Target, an HMA domain-containing protein from unclassified Bacillota: MCECCSQHAASQQGRIHIRSVDCDECFRDLEKVLADVPGVVSVEFVRAVEQAKVVFDKRIIEITGLEEILDRNGFAVS

Starting antibody Fv: VH: EVHLQQSGPELVKPGASVKMSCKTSGYTSTSYRIHWMKQSHGKSLEWIGGIFSFDGYTTYNQKFKVRATLTVGRSSSTAYMDLRSLTSEDSAVYYCVRRVGIKKGITEVWGAGTTVTVSS VL: DIVLTQSPGSLTVSLGQRATISCRASESVIRNGLNLLHWYQQKPGQSPKLLIYRASNLQFGIPARFNGSGSGTDFALTINPVEADDVATYFCQQAATDPLTFGGGTKLEIK

In silico complex, binder last:
Amino acid sequence: MCECCSQHAASQQGRIHIRSVDCDECFRDLEKVLADVPGVVSVEFVRAVEQAKVVFDKRIIEITGLEEILDRNGFAVS
Amino acid sequence: EVHLQQSGPELVKPGASVKMSCKTSGYTSTSYRIHWMKQSHGKSLEWIGGIFSFDGYTTYNQKFKVRATLTVGRSSSTAYMDLRSLTSEDSAVYYCVRRVGIKKGITEVWGAGTTVTVSS
Amino acid sequence: DIVLTQSPGSLTVSLGQRATISCRASESVIRNGLNLLHWYQQKPGQSPKLLIYRASNLQFGIPARFNGSGSGTDFALTINPVEADDVATYFCQQAATDPLTFGGGTKLEIK
Repeated sequence: MCECCSQHAASQQGRIHIRSVDCDECFRDLEKVLADVPGVVSVEFVRAVEQAKVVFDKRIIEITGLEEILDRNGFAVS
Repeated sequence: EVHLQQSGPELVKPGASVKMSCKTSGYTSTSYRIHWMKQSHGKSLEWIGGIFSFDGYTTYNQKFKVRATLTVGRSSSTAYMDLRSLTSEDSAVYYCVRRVGIKKGITEVWGAGTTVTVSS
Repeated sequence: DIVLTQSPGSLTVSLGQRATISCRASESVIRNGLNLLHWYQQKPGQSPKLLIYRASNLQFGIPARFNGSGSGTDFALTINPVEADDVATYFCQQAATDPLTFGGGTKLEIK
């Protein structure tokens, strides 16, 4: 049983809409910022829909907290 | 239902410090901002600063930055403001405000305020 | 700092009339396509209560006779019809740029 697929009942998938990410290095900075957050399991930015897909433990942090962290790091969360 | 309980009134002398508290009770998220607002009698509100509950990240109004310190006890769901070097101009009601999602759909709760009276 | 200028400072209306309160910002409060301008009601002895968020969105539990309008730098709060329960001071507040700032307030009274 993989760790990301286990019975961690608090794990949740969420999507964060990010405007104005228009360079490849900006995507890596976004993913790095989120990946370092306690409770975040995985991050993938999907440019076609301007969304970061995040798997996270909602007992530790919530989607609105992830949005706050991105916002203070200069990402245009909408 | 979420409630913010603020500490009781303070009567202090010029030059003193006060540390006031703001405890969250009821259902709450794990990540929210606590803002602190000052309101002198009959006046509008001034923003002192805000603190993010998750990691203690703070922002301050430059006017207050030298004299104000915001902290949060994550396990106790209690935010604190320490205001130092008080003058009569600091006599006011100080509110804590819990905000989630201020840019997108808003959940906002206000405390009842802590009255600080600075008298010589 | 973004300065918010409210007018009038006080307003007296009859029950059932329309009240309109203006808030003008010294610079645009639009961020990421959103007007980060909010309206609050404060009754004597009480903490402020959010009425309208992001210029025009009615907060849950607030009567539909409250309406917010405007964009960029010019905003208005309209109360129609005014009821006795609306006696209060009204503030606009911007969240576009730190420090967060408030308008000077408008006191609504009923004659």

The site combined a helical face of the target (T64, G65, E67, E68, I69, D71 and R72) with loop residues R19, V37, P38, R59 to E62 and F75 to S78. Binder residues are marked HC (heavy chain) or LC (light chain), and unmarked residues belong to the target. Numbering runs sequentially along each chain. All structures and all shifts in binding came from computation, not from measurement.

In the starting model, HC F52 and HC F54 covered a largely hydrophobic patch around I60, I61 and I69. Salt bridges joined HC R33 to E68, HC D55 to R72 and HC K103 to D71, while LC N32 reached R19, A76 and V77.

## Design 1: HC D55Q, HC K104F

Combining HC D55Q with HC K104F was predicted to be very harmful relative to the starting baseline. The first change removed the charge that paired with R72, and the second replaced a lysine that lay against S78 and hydrogen-bonded to its backbone. No reliable pose emerged, and either loss could have been responsible.

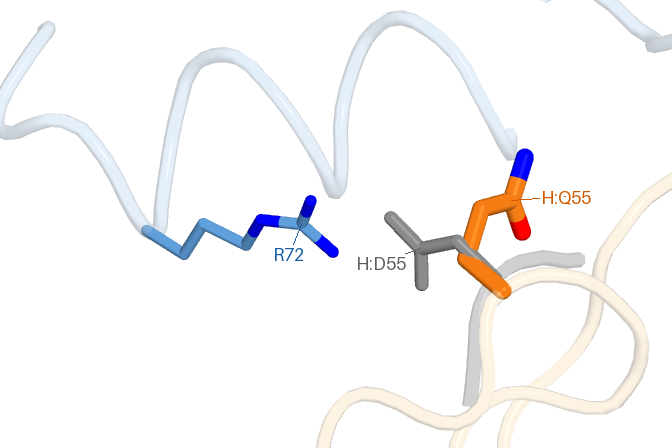
HC D55Q overlaid on the earlier pose near R72, with the old side chain gray, the new one orange and the target blue. In every panel, a dashed line is a polar contact in that particular model; the text counts only contacts that most of the models share.

## Design 2: HC S31L, HC F54W, LC G33Y

With HC S31L, HC F54W and LC G33Y, the modelled interaction got much weaker. HC F54 had nestled among V37, P38, I60, I61 and I69, whereas HC S31 and LC G33 only grazed the target. Every change added bulk, so crowding was plausible, but the pose was too uncertain to show where.

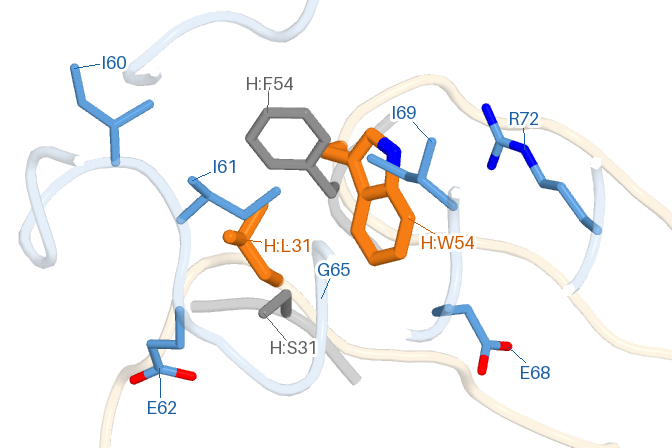
HC F54W and HC S31L on the earlier pose, with I60, I61, E62 and I69.

## Design 3: LC N32L

Predicted affinity decreased sharply with LC N32L alone. The asparagine had rested on A76, hydrogen-bonding to R19 through its own backbone and to the V77 backbone through its side chain. Leucine has no amide to make the latter bond, a likely cause, although the design could not be placed reliably.

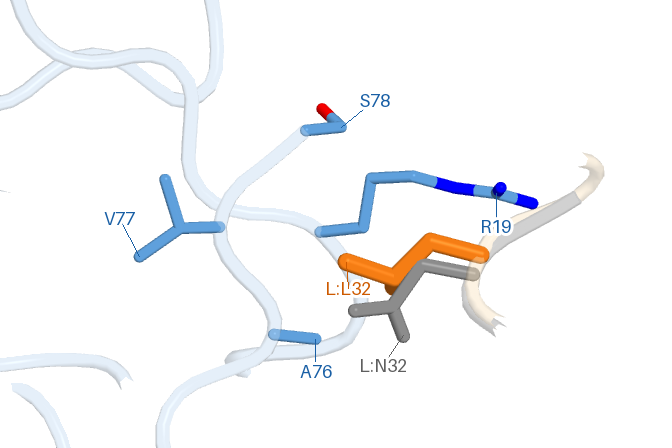
LC N32L on the earlier pose, beside R19, A76, V77 and S78.

## Design 4: HC S29L, HC I102L

HC S29L and HC I102L together were predicted to be helpful, and this design became the baseline. HC L29 traded the serine's hydrogen bond to E62 for packing against the same residue. HC I102 had made no lasting contact, but HC L102 lay against E67, E68 and D71. Moving the side chain's branch point may have improved the fit to the helix, though neither change was tested alone.

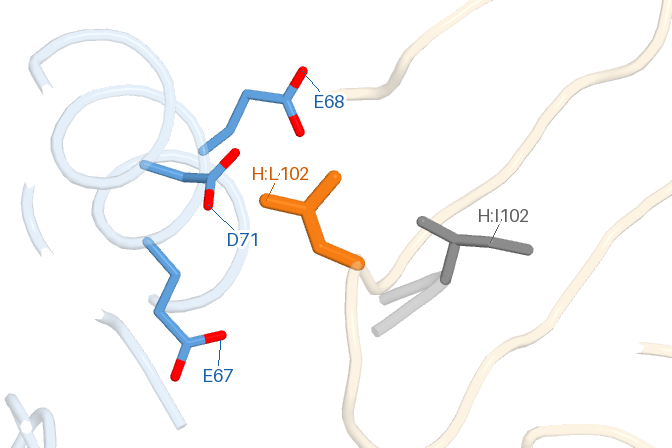
HC I102L with E67, E68 and D71.

## Design 5: HC K103S

HC K103S increased predicted affinity and was carried forward. The lysine's salt bridge to D71 disappeared, and the serine only brushed S78. However, LC R31 now paired with D71, and LC N32 gained packing against V77. The smaller residue may have made room for the light chain to take over the acidic partner.

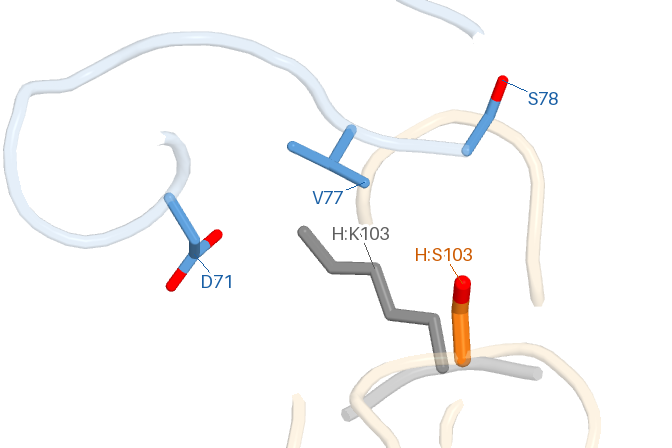
HC K103S near D71, V77 and S78.

## Design 6: HC R33L, HC T107E

The modelled interaction became far weaker with HC R33L and HC T107E. HC R33 had formed a salt bridge with E68, while HC T107 had no stable contact. Both changes made the binder more negative opposite an acidic helix, but without a dependable pose the cause remained open.

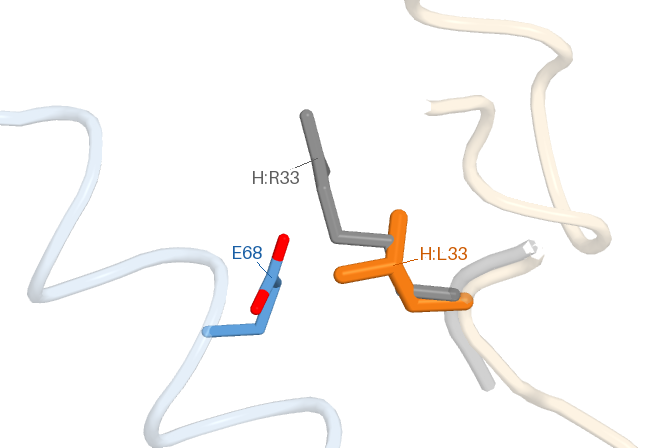
HC R33L on the earlier pose, next to E68.

## Design 7: HC K104D, LC T97R

HC K104D with LC T97R was predicted to be strongly harmful. Neither position touched the target consistently in the baseline, HC K104 having lost its initial hold on S78. The new design had no trustworthy pose, and the contacts did not explain the result.

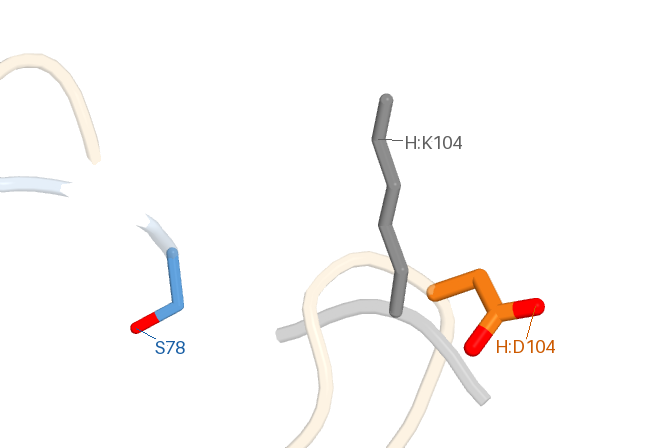
HC K104D and target residue S78.

## Design 8: HC R33L, HC G105K, LC R31K

Making HC R33L, HC G105K and LC R31K together greatly decreased predicted affinity. The replaced arginines had paired with E68 and D71, while HC G105 had no regular partner. Giving that glycine a long, charged side chain might have disturbed CDR-H3, but the binder's placement was uncertain and the effects could not be separated.

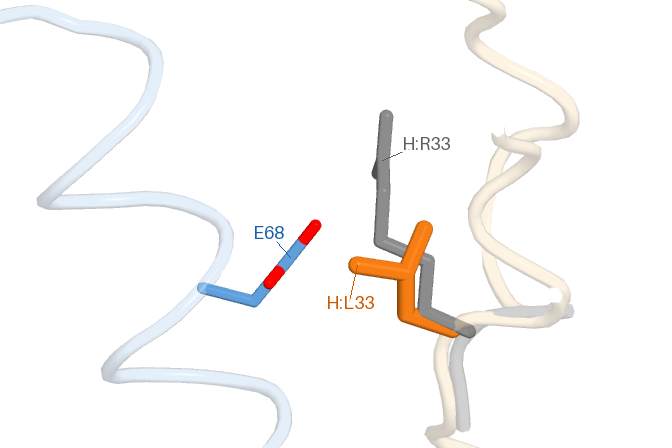
HC R33L and E68, overlaid on the earlier pose.

## Design 9: HC L102K, LC N32G

HC L102K plus LC N32G left the modelled interaction much weaker. HC L102 had packed against E67 and D71, and LC N32 had lain along A76 to S78, bonding to the V77 backbone. No convincing pose was found. Any attraction between lysine and the nearby acids apparently failed to offset the loss of those side chains.

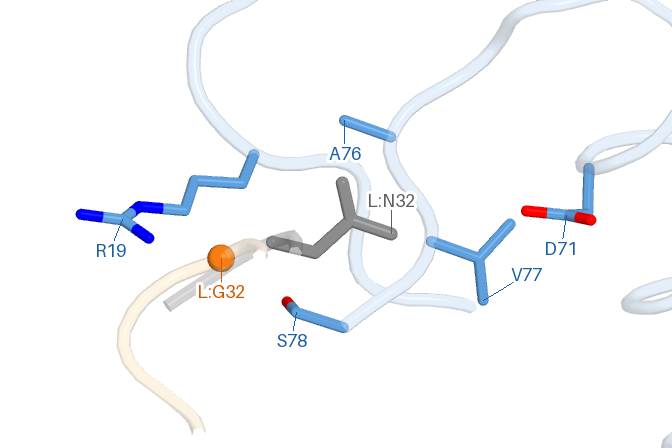
LC N32G on the earlier pose, with R19, D71, A76, V77 and S78.

## Design 10: HC R33L, LC R31K, LC L36E

Predicted affinity increased with HC R33L, LC R31K and LC L36E, and all three entered the baseline. HC L33 packed against E68 in place of the salt bridge, LC K31 kept the bridge to D71, and LC position 36 made no persistent contact before or after. Elsewhere, HC S31 gained packing on I61, HC L102 reached V77, and the HC S103 backbone bonded to E67.

Design 8 had shared the first two changes, so the contrast lay in adding LC L36E, omitting HC G105K, or both. The E68 salt bridge was evidently dispensable in this setting.

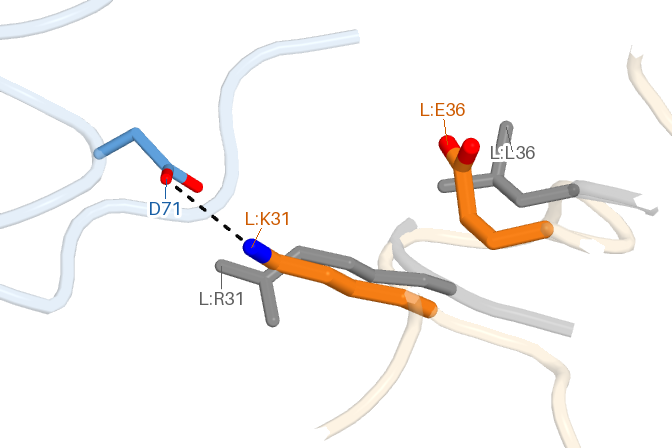
LC R31K and LC L36E, shown with D71.

## Design 11: HC L29I

HC L29I was predicted to be harmless but brought no clear gain, so the baseline kept leucine. Both isomers rested against E62, suggesting that this contact was indifferent to where the side chain branched.

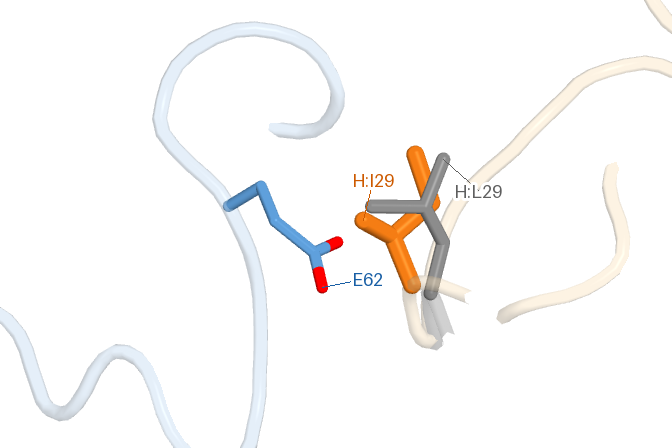
HC L29I beside E62.

## Design 12: HC Y57W, HC S103Y

A large decrease in predicted affinity followed HC Y57W and HC S103Y. HC Y57 had leaned on R72, while HC S103 had hydrogen-bonded to E67 and touched S78. Larger rings may not have fitted in one or both places, though no reliable pose was available to check.

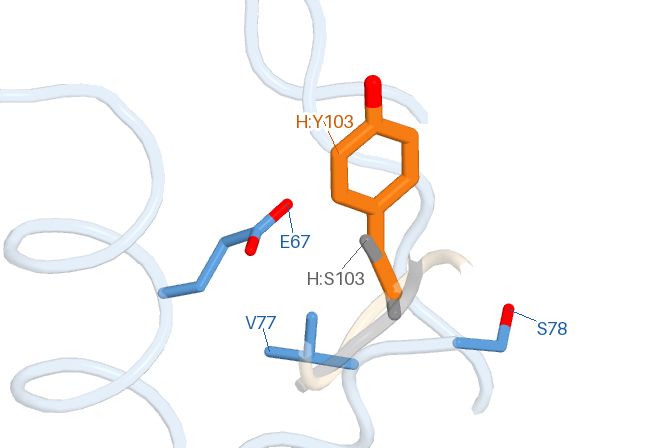
HC S103Y with E67, V77 and S78.

## Design 13: LC N32L

Tried on the newer baseline, LC N32L again made the modelled interaction far weaker. This time a pose was available: the leucine packed against G74 and A76, but the hydrogen bonds to R19 and V77 were gone, as was a bond from HC S103 to E67. The asparagine's polar contacts therefore seemed to help position the wider interface.

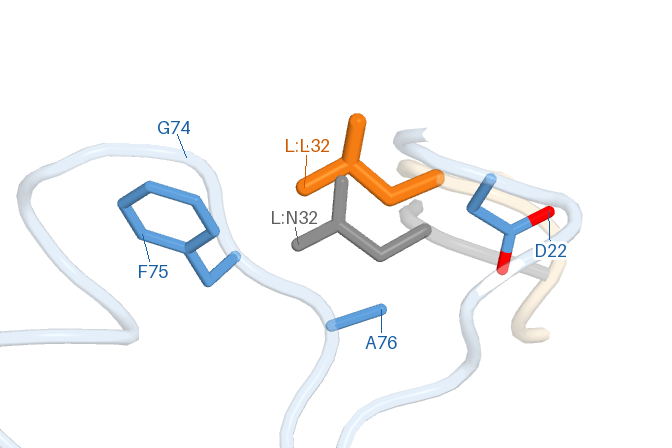
LC N32L near D22, G74, F75 and A76, with the old binder overlaid on the new pose.

## Design 14: HC L29K, HC L102Y, HC S103K

The combination of HC L29K, HC L102Y and HC S103K was predicted to be very harmful. It replaced the leucine on E62, the leucine on E67, D71 and V77, and the serine bonded to E67, leaving no credible pose. Restoring lysine at HC position 103 reversed design 5 and may have contributed, but the other changes could also have mattered.

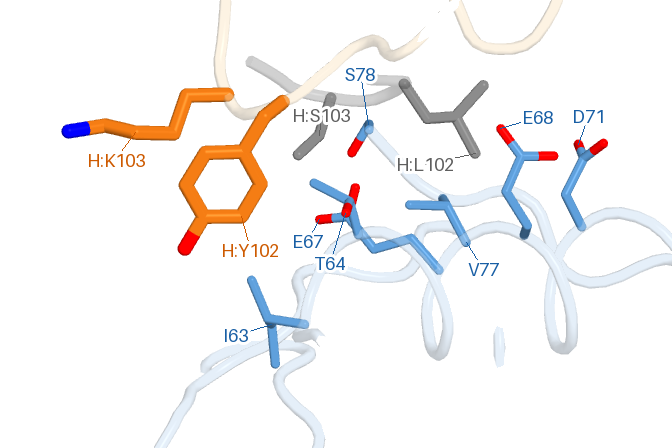
HC L102Y and HC S103K on the earlier pose, with T64, E67, E68, D71, V77 and S78.

## Design 15: HC L102V

Predicted affinity stayed about level with HC L102V, and the baseline was unchanged. Valine kept the packing against E67, D71 and V77 and also touched E68. A shorter aliphatic side chain appeared sufficient here.

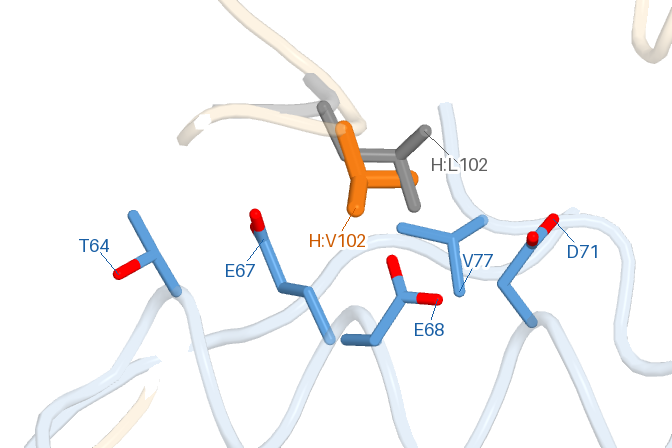
HC L102V among T64, E67, E68, D71 and V77.

## Design 16: HC S31R, HC D55Y, HC G101S

HC S31R, HC D55Y and HC G101S weakened the modelled interaction greatly. HC S31 had sat against I61 and hydrogen-bonded to E62, HC D55 had paired with R72, and HC G101 had skimmed T64 and E68. The new pose was unresolved. As in design 1, losing the aspartate was a possible cause, as was added bulk at the small positions.

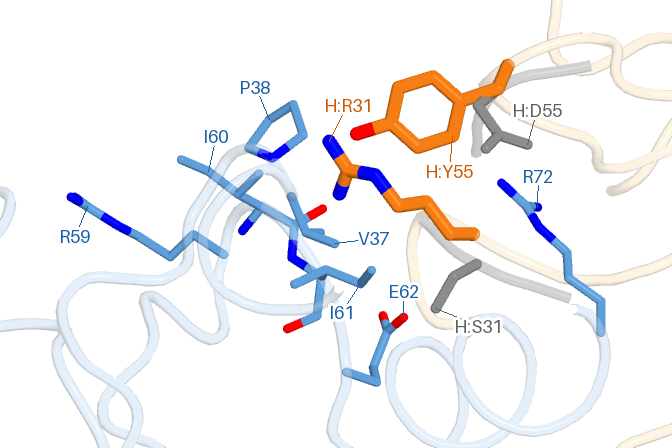
HC S31R and HC D55Y on the earlier pose, with V37, P38, R59 to E62 and R72.

## Design 17: HC F52W

On its own, HC F52W was predicted to be severely harmful. The phenylalanine had lain on G65, E68 and I69, where glycine's lack of a side chain can let a ring approach the helix closely. Tryptophan was probably too large for that space, although no firm pose confirmed it.

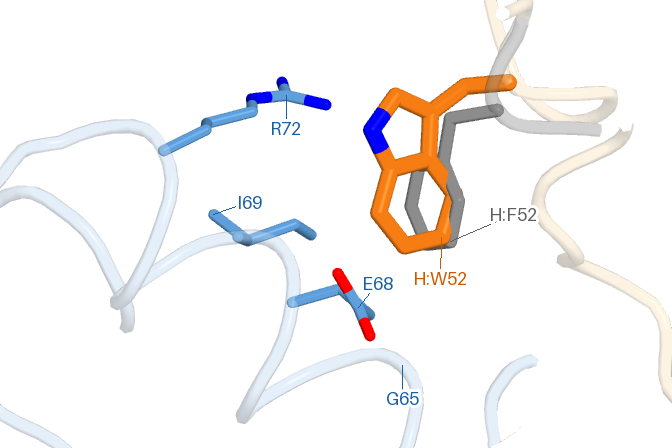
HC F52W on the earlier pose, with G65, E68, I69 and R72.

## The final design

Design 10 was the best overall, with predicted binding far stronger than at the start and an interface modelled with moderate confidence. It carried HC S29L, HC R33L, HC I102L, HC K103S, LC R31K and LC L36E.

Final sequence: VH: EVHLQQSGPELVKPGASVKMSCKTSGYTLTSYLIHWMKQSHGKSLEWIGGIFSFDGYTTYNQKFKVRATLTVGRSSSTAYMDLRSLTSEDSAVYYCVRRVGLSKGITEVWGAGTTVTVSS VL: DIVLTQSPGSLTVSLGQRATISCRASESVIKNGLNELHWYQQKPGQSPKLLIYRASNLQFGIPARFNGSGSGTDFALTINPVEADDVATYFCQQAATDPLTFGGGTKLEIK

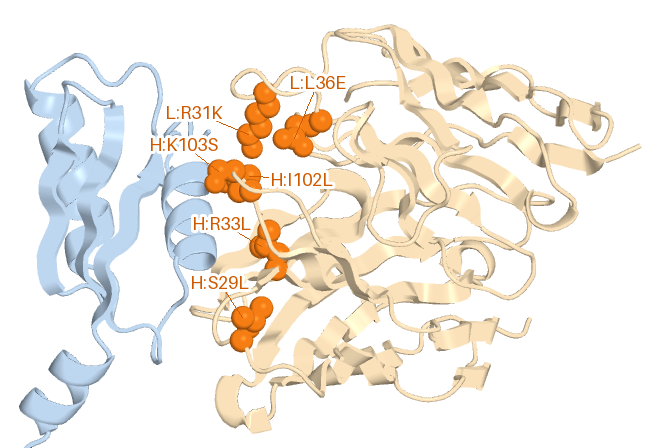
The whole final complex, with the target pale blue, the binder pale orange and side chains that differ from the start as orange spheres.

## What this target wants

The predictions favored phenylalanines at HC 52 and HC 54 on the hydrophobic patch, with aliphatic residues around them: HC L33 on E68, HC V100 on T64, leucine or isoleucine at HC 29 on E62, and leucine or valine at HC 102 on E67, D71 and V77.

The preferred models also kept specific polar partners. HC T30 and HC S31 bonded to E62, and a small serine at HC 103 bonded to E67. HC D55 and HC Y57 met R72, a positive residue at LC 31 paired with D71, and the LC N32 amide held the V77 backbone.

The clearest things to avoid, each tested singly, were tryptophan at HC 52, leucine at LC 32 and lysine at HC 103. Other bulky replacements and the loss of HC D55 fared poorly but were tried only in combinations, making them less certain warnings. Although the site was acidic, the predictions tended to favor close fit and hydrogen bonding over extra positive charge.